# Fitting an antibody to ribosomal protein uL23

How can one binder satisfy a surface that mixes aromatic rings, charged side chains and polar backbone? This site on bacterial large ribosomal subunit protein uL23 poses that problem to an antibody Fv. All structures here are computed, and each mutation's effect is inferred from a model's assessment of the interface, not measured.

Target: MKNPRDIIKWPLVTEKSYSLAGENKYTFAVDPAANKIEIKKAVEELFKVKVLKINTINVKGKPVRVRNIPGHKSDRKKAIVTLKEGDKIEIFS

Starting Fv: VH: EVQLVESGGGLVQPGGSLRLSCAASGFTFKANLMHWVRKAPGKGLEWVARIFPRNGATRYADSVKGRFTISADTSKNTAYLQMNSLRAEDTAVYYCSRTDYDNFITFDYWGQGTLVTVSS VL: DIQMTQSPSSLSASVGDRVTITCRASQDTIFAGAWYQEKPGKAPKLLIYSNDELASGVPSRFSGSRSGTDFTLTISSLQPEDFATYYCQQFYGTPWTFGQGTKVEIK

Modelled complex:
Amino acid sequence: MKNPRDIIKWPLVTEKSYSLAGENKYTFAVDPAANKIEIKKAVEELFKVKVLKINTINVKGKPVRVRNIPGHKSDRKKAIVTLKEGDKIEIFS
Amino acid sequence: EVQLVESGGGLVQPGGSLRLSCAASGFTFKANLMHWVRKAPGKGLEWVARIFPRNGATRYADSVKGRFTISADTSKNTAYLQMNSLRAEDTAVYYCSRTDYDNFITFDYWGQGTLVTVSS
Amino acid sequence: DIQMTQSPSSLSASVGDRVTITCRASQDTIFAGAWYQEKPGKAPKLLIYSNDELASGVPSRFSGSRSGTDFTLTISSLQPEDFATYYCQQFYGTPWTFGQGTKVEIK
């Protein structure tokens, strides 16, 4: 079983992801190899919350100048996680 | 080119007040988290406060809560730290820094720092 | 609060030595950690983010890793310019905390 910390990498803190947080939706960078089931389990375990829905977005890599990550694959995966009403993840507040 | 320039440091007596400024350029100020971090003589780095300029949401270290106020003026691309009820242990070099949203790289750029000395 | 405890607090080593600095979190930090280098009279500089990613312009002799709540910074072959103090950091919950620092001195 993969370690949840290897699946959930960091929160995305953009204007769009901030707006989604007002709708109880949280955006994370995730392991590109992770599926929705793995992401759901990882979020629920790490943050002690109930996940209702996950949407994933595959992000193709950009030229080296745009990416400041030496020696790593350019592809990324984002997950938008919808939580049960009343649950929240303390990223912005 | 990202630049952060702190100002407003100086010598102040215990119980006094001081306001620090961090002028920012080279990035979308409104869309970044802005931070103050300090280094006291003989001690390590201590995170002090952060603000999200878009909505004004703030967080503080317990050591400064109630005494310090972080703020931002998005029209001037400037973050501020209002320091009240200063104590000797607040003596430090104060740095501002930012968080890069898309890559979650905290504190990737730092200002030069501004010295605050609290002494009777 | 999440405390970050670095080990050792200081060390002396020769040029070419392999140096390892360990940072242990008092509880699960959840998100990846970062490492910073501070030299006298200069602002801190980001070395490692996302546990093991080199920041721009950082030499490949630096590396990072994580196992659970333990974070490690390694310098594979110490150079004279690596004389500095090194800090780990977590940034999930407030307050965001640094380790107390590790001073590296070169003989």
């Amino acid at each position: 079983m993969k370690n949840p910390r290897d699946i959930i990498k960091w929160p995305l803190v953009t204007e769009k992801s901030y707006s989604l947080a007002g709708e109880n939706k949280y955006t994370f960078a995730v392991d590109p190899a992770a599926n929705k089931i793995e992401i759901k389990k990882a979020v629920e375990e790490l943050f002690k919350v109930k996940v209702l829905k996950i949407n994933t977005i595959n992000v193709k890599g950009k030229p080296v100048r745009v990416r400041n990550i030496p020696g790593h694959k350019s592809d990324r995966k984002k997950a938008i996680v919808t939580l049960k009403e009343g649950d929240k993840i303390e990223i912005f507040s | 080119e990202v630049q952060l320039v702190e100002s407003g440091g100086g010598l102040v007596q215990p119980g006094g007040s001081l306001r620090l400024s961090c002028a920012a350029s080279g990035f979308t100020f409104k869309a970044n988290l802005m931070h103050w971090v300090r280094k006291a003589p003989g001690k390590g780095l201590e995170w002090v406060a952060r603000i999200f300029p878009r909505n004004g949401a703030t967080r503080y270290a317990d050591s400064v809560k109630g005494r310090f106020t972080i703020s931002a003026d998005t029209s001037k691309n400037t973050a501020y730290l209002q320091m009240n009820s200063l104590r000797a242990e607040d003596t430090a070099v104060y740095y501002c820094s930012r968080t890069d949203y898309d890559n979650f790289i905290t504190f990737d750029y730092w200002g030069q720092g501004t010295l605050v000395t609290v002494s009777s | 609060d999440i405390q970050m405890t670095q080990s050792p607090s200081s060390l002396s080593a020769s040029v070419g030595d392999r140096v390892t600095i360990t940072c242990r979190a008092s509880q699960d930090t959840i998100f990846a950690g970062a490492w910073y280098q501070e030299k006298p009279g200069k602002a801190p500089k980001l070395l490692i983010y996302s546990n093991d990613e080199l920041a721009s312009g950082v030499p490949s002799r630096f590396s990072g890793s994580r196992s659970g709540t333990d974070f490690t910074l390694t310098i594979s072959s110490l150079q004279p310019e690596d004389f500095a103090t090194y800090y780990c950091q977590q940034f999930y919950g407030t307050p965001w905390t640094f380790g107390q620092g590790t001073k590296v001195e070169i003989k």

Numbering runs sequentially along each chain. Binder residues are marked VH or VL, and each mutant is built from and compared with the working design, the best so far.

## VH Y101->F and F104->W

Problem: What does exchanging two CDR-H3 aromatics do?

Solution: The pair is predicted to be tolerated, without gain, so the start remains the working design. VH F101 keeps target V13 but trades T14 for P11. VH 104, previously against target W10 and P11, now spans W10, L12, A29 and R76 to K78. Broader contact need not raise the rank.

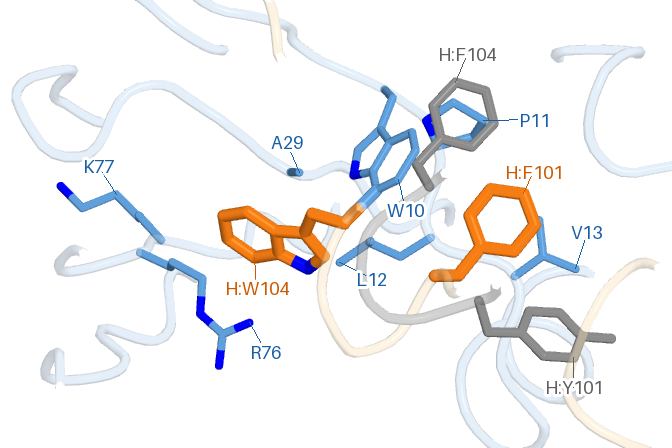
VH Y101->F and F104->W, old side chains gray and new orange, with target W10, V13 and R76 in blue. In every panel, a dashed line is a polar contact in that particular model; the text follows the consensus of the predictions, so the two can differ.

## VH R54->Y with VL F31->E and L54->R

Problem: How does redistributing charge across these loops fare?

Solution: The mutant ranks far lower and cannot be placed reliably. VH R54 lay against target E15, while VL L54 had no stable partner. VL F31 nestled among target W10, P11, F28 and F47, a nonpolar patch where burying glutamate is plausibly costly.

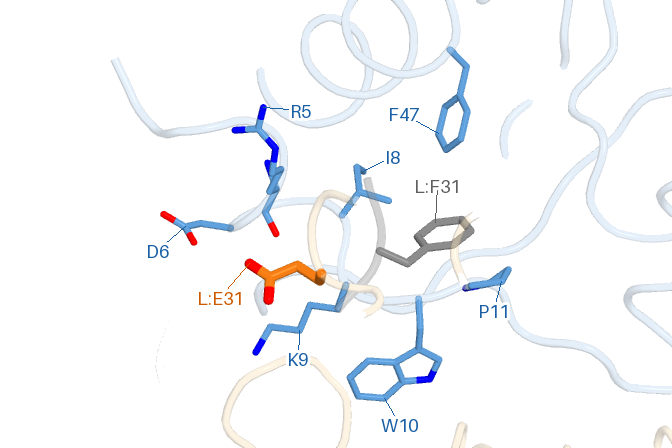
VL F31->E, overlaid on the earlier pose, near target W10, P11 and F47.

## VH F104->W with VL D28->G and Y49->F

Problem: What follows from enlarging a ring while removing a carboxylate and a hydroxyl?

Solution: The combination is computed to be unfavorable, and its pose is uncertain. Glycine cannot keep VL D28's salt bridge to target R5. That is a reasonable suspect, since VH W104 was tolerated earlier and framework VL Y49 made no consistent contact.

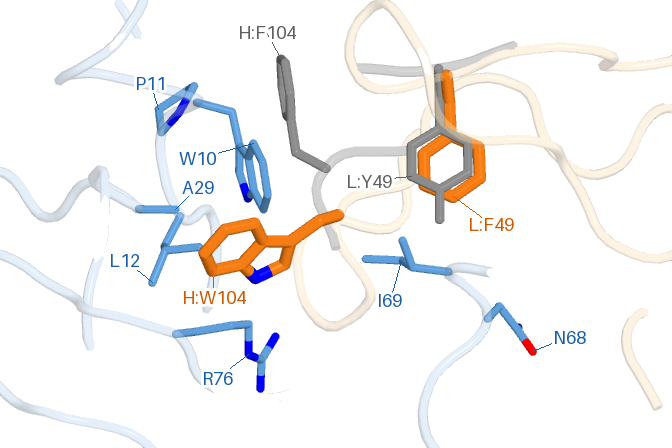
VH F104->W and VL Y49->F, overlaid on the earlier pose, near target W10, L12 and R76.

## VL F31->Y and Y92->N

Problem: Does adding a CDR-L1 hydroxyl while removing a CDR-L3 ring matter?

Solution: The rank is essentially unchanged, and neither mutation is kept. In a shifted pose, VL Y31 retains target W10, P11 and F47, exchanging F28 for I8 and K9. VL 92 loses only a glancing touch on target F47.

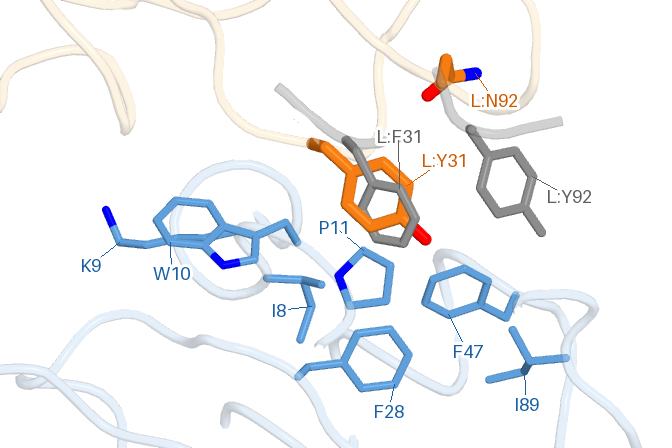
VL F31->Y and Y92->N beside target K9, W10 and F47.

## VH R54->W and Y101->Q

Problem: What if CDR-H2 gains an aromatic and CDR-H3 gives one up?

Solution: The modelled interface improves, making this the working design. VH R54 merely rested against target E15, whereas tryptophan also hydrogen-bonds to it. VH Q101 preserves the packing on target V13 and T14 and adds a hydrogen bond to the V13 backbone. Either new bond could contribute.

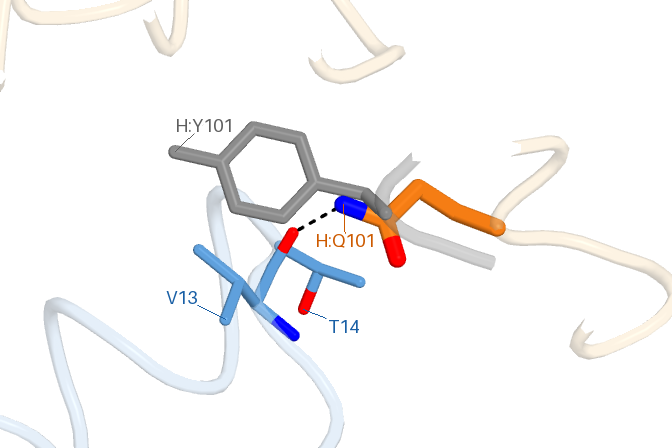
VH Y101->Q beside target V13 and T14.

## VH F52->N and W54->V

Problem: How do smaller side chains perform in CDR-H2?

Solution: They are expected to hurt. VH F52 covered target V13, T14, E15 and Y18, while asparagine offers just a hydrogen bond to the V13 backbone. VH V54 still touches target E15 but cannot hydrogen-bond through its side chain. This stretch appears to favor broad rings.

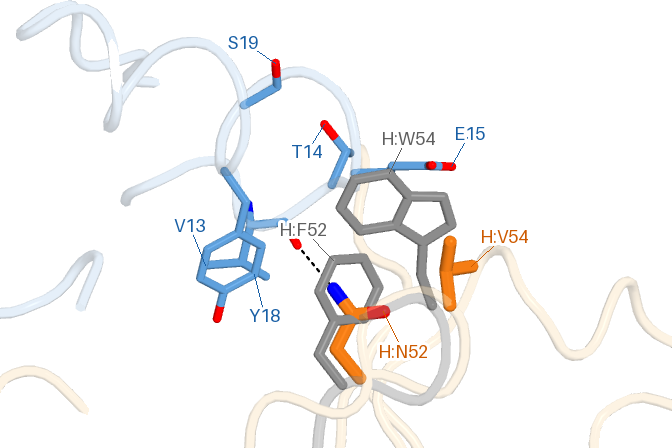
VH F52->N and W54->V beside target V13, E15 and Y18.

## VL F31->Y and S50->M

Problem: What does the CDR-L1 tyrosine do alongside a CDR-L2 methionine?

Solution: This mutant ranks higher, and both mutations carry forward. VL S50 touched only target W10, but the longer methionine also reaches K9. VL Y31 holds target K9, W10, P11, F28 and F47 while releasing I8 and I91. Methionine's reach may explain the gain, though it is not tested alone.

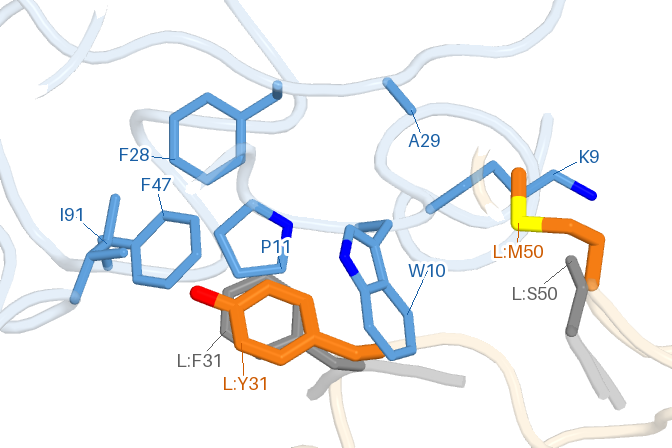
VL F31->Y and S50->M around target K9, W10 and F47.

## VH Q101->Y with VL T29->I

Problem: What happens when tyrosine returns and CDR-L1 becomes more hydrophobic?

Solution: The pair is predicted to be severely damaging, leaving no dependable pose. It removes the VH glutamine that bonded to target V13's backbone, and a VL threonine that only grazed target R5. Since the starting design accommodated VH Y101, these contacts hardly explain so large a fall.

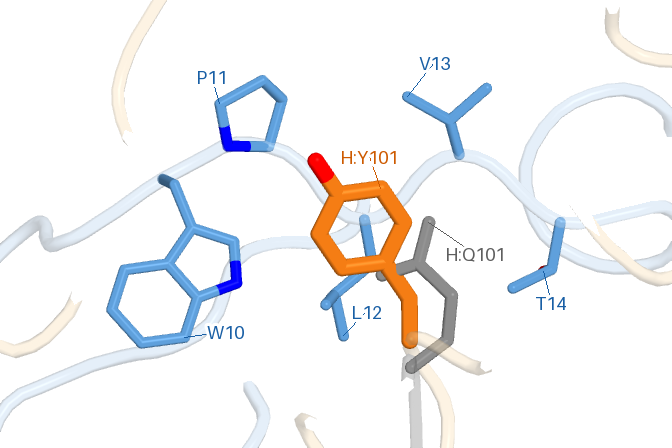
VH Q101->Y near target W10, V13 and T14.

## VH N55->I and F104->L

Problem: How do branched aliphatics compare with an amide and a ring?

Solution: The modelled interface deteriorates sharply. VH 55 still meets target Y18, but VH F52 and W54 lose it. VH L104 keeps target L12 and A29 and gains W10, yet gives up R76 and K78. A ring may cover those long side chains better, although either loop could be responsible.

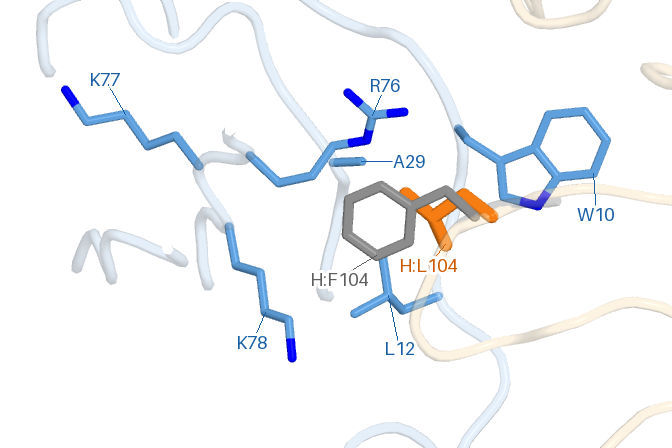
VH F104->L among target W10, L12, A29, R76 and K78.

## VH I105->D with VL D28->Y

Problem: What comes of adding an aspartate to CDR-H3 and taking one from CDR-L1?

Solution: The result is computed to be strongly unfavorable, with no trustworthy placement. VL Y28 cannot form the salt bridge to target R5. VH I105 had no lasting target contact, so any cost there might involve loop shape or the added charge.

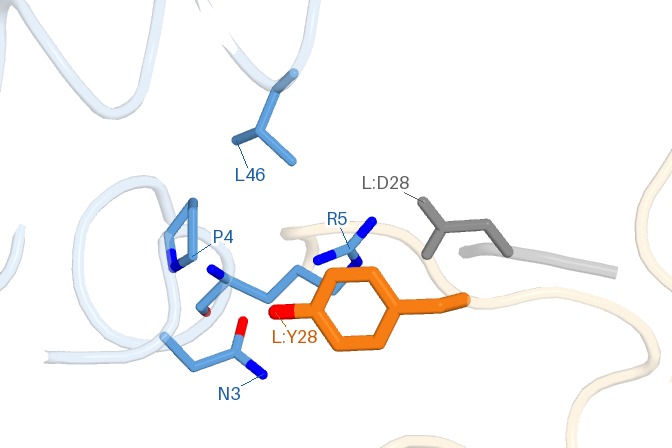
VL D28->Y, overlaid on the earlier pose, near target R5 and L46.

## VH Q101->Y, N103->L and F104->P

Problem: How does CDR-H3 respond to tyrosine, leucine and proline together?

Solution: The mutant ranks much lower. The pose moves, and the hydrogen bonds from VH 101 and 103 to target V13 and R76 give way to packing on T14 and R76. VH P104 touches target W10, abandoning L12, A29, R76 and K78. Proline's small ring and constrained backbone may suit this position poorly.

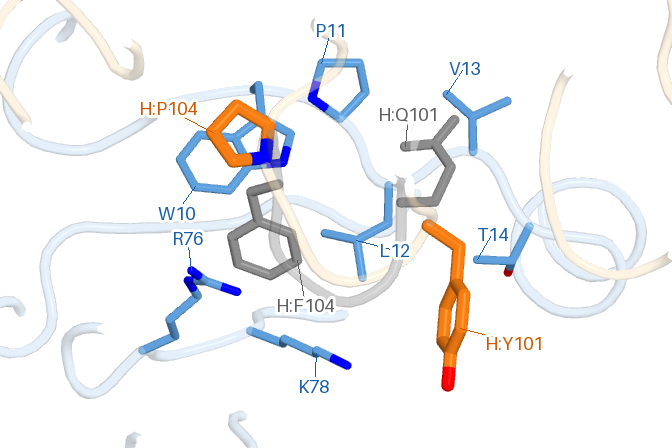
VH Q101->Y and F104->P near target W10, T14 and R76.

## VH R59->Y, Q101->Y and N103->L

Problem: What if that tyrosine and leucine instead accompany a CDR-H2 tyrosine?

Solution: This set is predicted to be advantageous and becomes the working design. VH R59 engaged only target S93, whereas tyrosine packs against F92 and S93 and hydrogen-bonds to both backbones. VH Y101 exchanges glutamine's hydrogen bond for packing across target W10, L12 and V13. VH L103 bonds to target R76 through its own backbone, needing no side-chain amide.

Thus VH Y101 and L103 are acceptable in this company, which points toward proline as the previous mutant's problem.

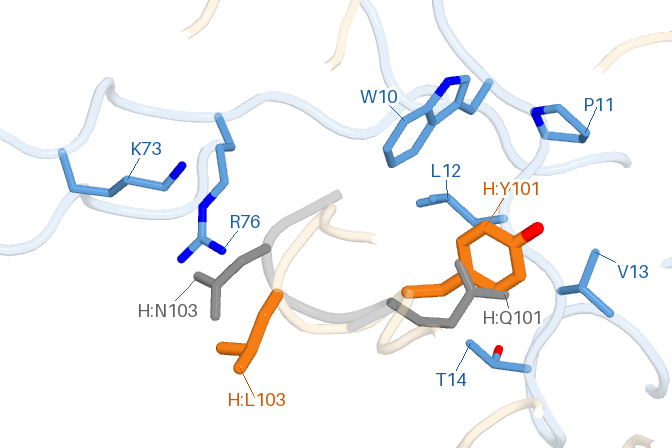
VH Q101->Y and N103->L beside target W10, L12, V13 and R76.

## VH D102->T with VL E53->M

Problem: What is the effect of neutralizing two acidic residues?

Solution: It is expected to hurt badly, and the model settles on no clear pose. VH D102 only brushed target T14 and R76, while VL E53 made a hydrogen bond to target S74 that methionine is unlikely to replace. Both acids might also complement the nearby basic target residues.

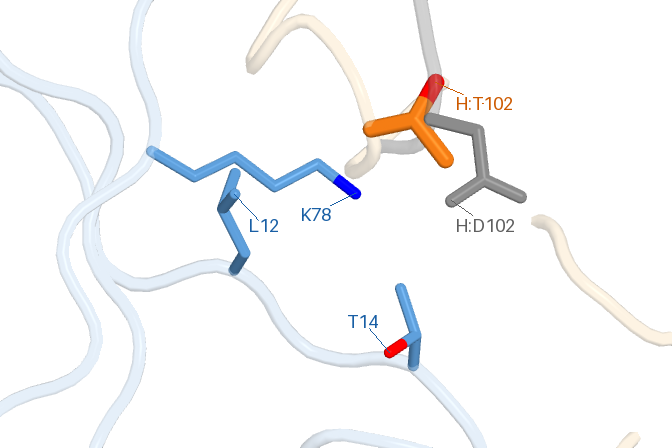
VH D102->T, overlaid on the earlier pose, near target L12, T14 and K78.

## VL I30->L and Y31->R

Problem: How does CDR-L1 take an isomer swap and a positive charge?

Solution: The rank drops steeply, and the placement is unreliable. VL I30 sat against target L46 and F47, and VL Y31 against K9, W10, P11 and F47. Arginine would bring charge to a largely nonpolar patch beside a lysine, though leucine's different branching could also matter.

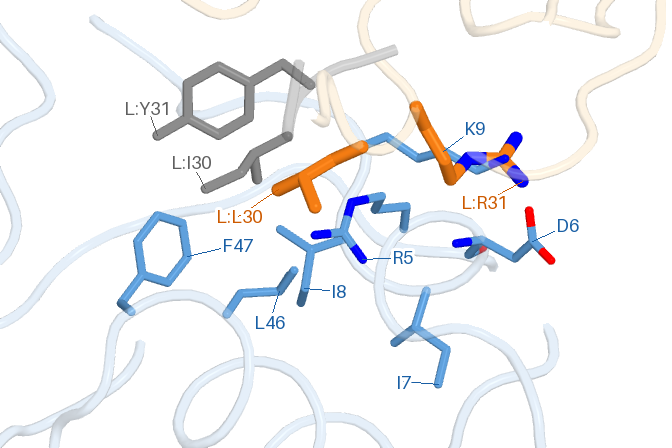
VL I30->L and Y31->R, overlaid on the earlier pose, near target K9, L46 and F47.

## VH Y101->V and F104->W with VL D28->Y

Problem: What does redistributing aromatic bulk achieve?

Solution: It is predicted to be highly damaging, with the pose unresolved. Valine probably cannot match VH Y101's reach over target W10, L12 and V13, and tryptophan must fit where VH F104 met L12, A29 and R76 to K78. VL D28's salt bridge to target R5 is again removed, but no single cause is isolated.

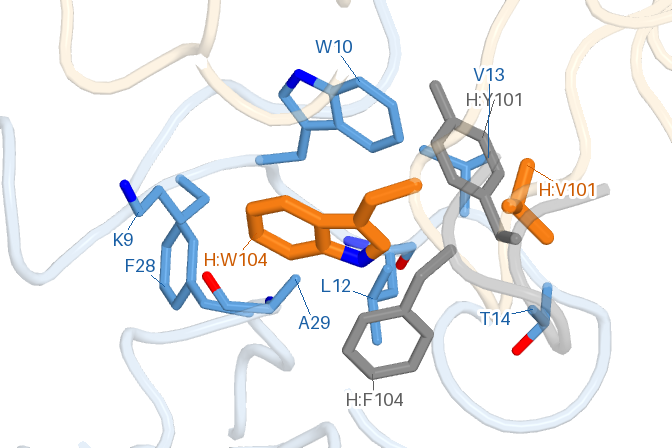
VH Y101->V and F104->W, overlaid on the earlier pose, near target W10, L12 and A29.

## VH Y59->F with VL D28->S and Y31->K

Problem: What if CDR-H2 sheds a hydroxyl while CDR-L1 grows more positive?

Solution: The mutant is computed to be very unfavorable and has no convincing pose. VH F59 lacks the hydroxyl that presumably bonded to the backbone of target F92 and S93. VL S28 forfeits the salt bridge, and VL K31 would put like charge near target K9. Each could contribute.

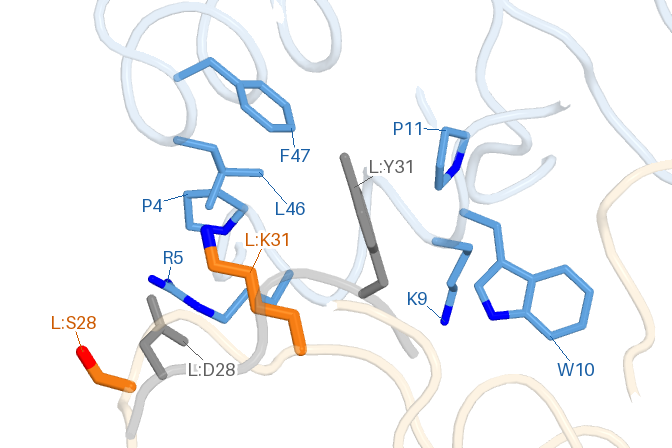
VL D28->S and Y31->K, overlaid on the earlier pose, near target R5, K9 and W10.

## VH L103->D with VL Y31->M

Problem: How does a CDR-H3 acid combine with a flexible, nonpolar CDR-L1 residue?

Solution: The modelled interface deteriorates greatly. VH 103 goes from a backbone hydrogen bond with target R76 to salt bridges with K73 and R76. However, VL M31 only skims target K9, leaving W10, P11 and F47, and VL A32 loses its backbone pairing with K9. The new charge pairs apparently cannot offset such losses.

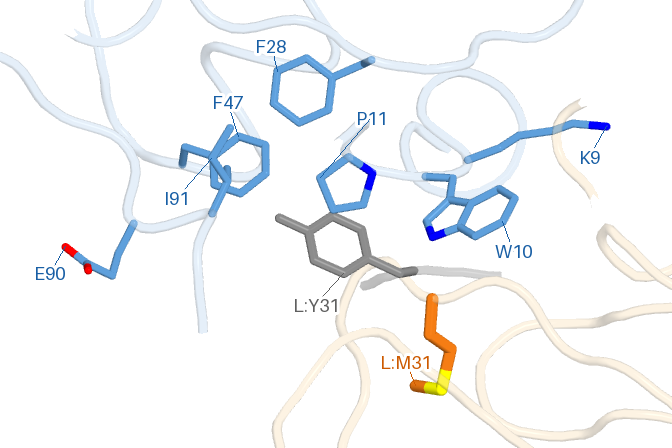
VL Y31->M beside target K9, W10, P11 and F47.

## What this target wants from a binder

The best design carries VH R54->W, R59->Y and N103->L with VL F31->Y and S50->M, while VH 101 is back to tyrosine. It ranks far higher than the start, and its interface is confidently predicted.

Final Fv: VH: EVQLVESGGGLVQPGGSLRLSCAASGFTFKANLMHWVRKAPGKGLEWVARIFPWNGATYYADSVKGRFTISADTSKNTAYLQMNSLRAEDTAVYYCSRTDYDLFITFDYWGQGTLVTVSS VL: DIQMTQSPSSLSASVGDRVTITCRASQDTIYAGAWYQEKPGKAPKLLIYMNDELASGVPSRFSGSRSGTDFTLTISSLQPEDFATYYCQQFYGTPWTFGQGTKVEIK

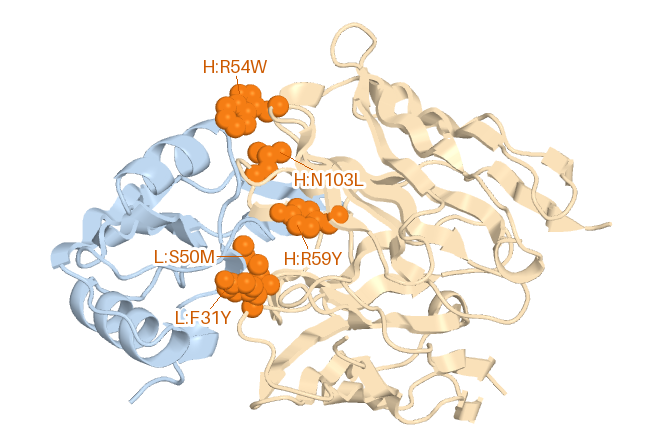
The final complex, with the target pale blue, the binder pale orange and side chains that differ from the start as orange spheres.

In VL, the predictions favor phenylalanine or tyrosine at 31, over target W10, P11 and F47. Around it, VL I30 covers target L46 and F47, VL M50 reaches K9 and W10, and acidic VL D28 pairs with R5.

In VH, they favor rings at 52 and 54 along target V13 to Y18, with VH W54 donating a hydrogen bond to E15. Tyrosine at VH 59 serves the target's terminal F92 and S93, and an aromatic at VH 104 covers L12, A29 and R76 to K78. VH 101 can be glutamine or tyrosine, depending on accompanying mutations.

The predictions disfavor losing the rings at VL 31, VH 52 or VH 104, placing charge at VL 31, and removing the acids at VL 28, VL 53 and VH 102. Because every mutant combines mutations, these single-position preferences remain inferences.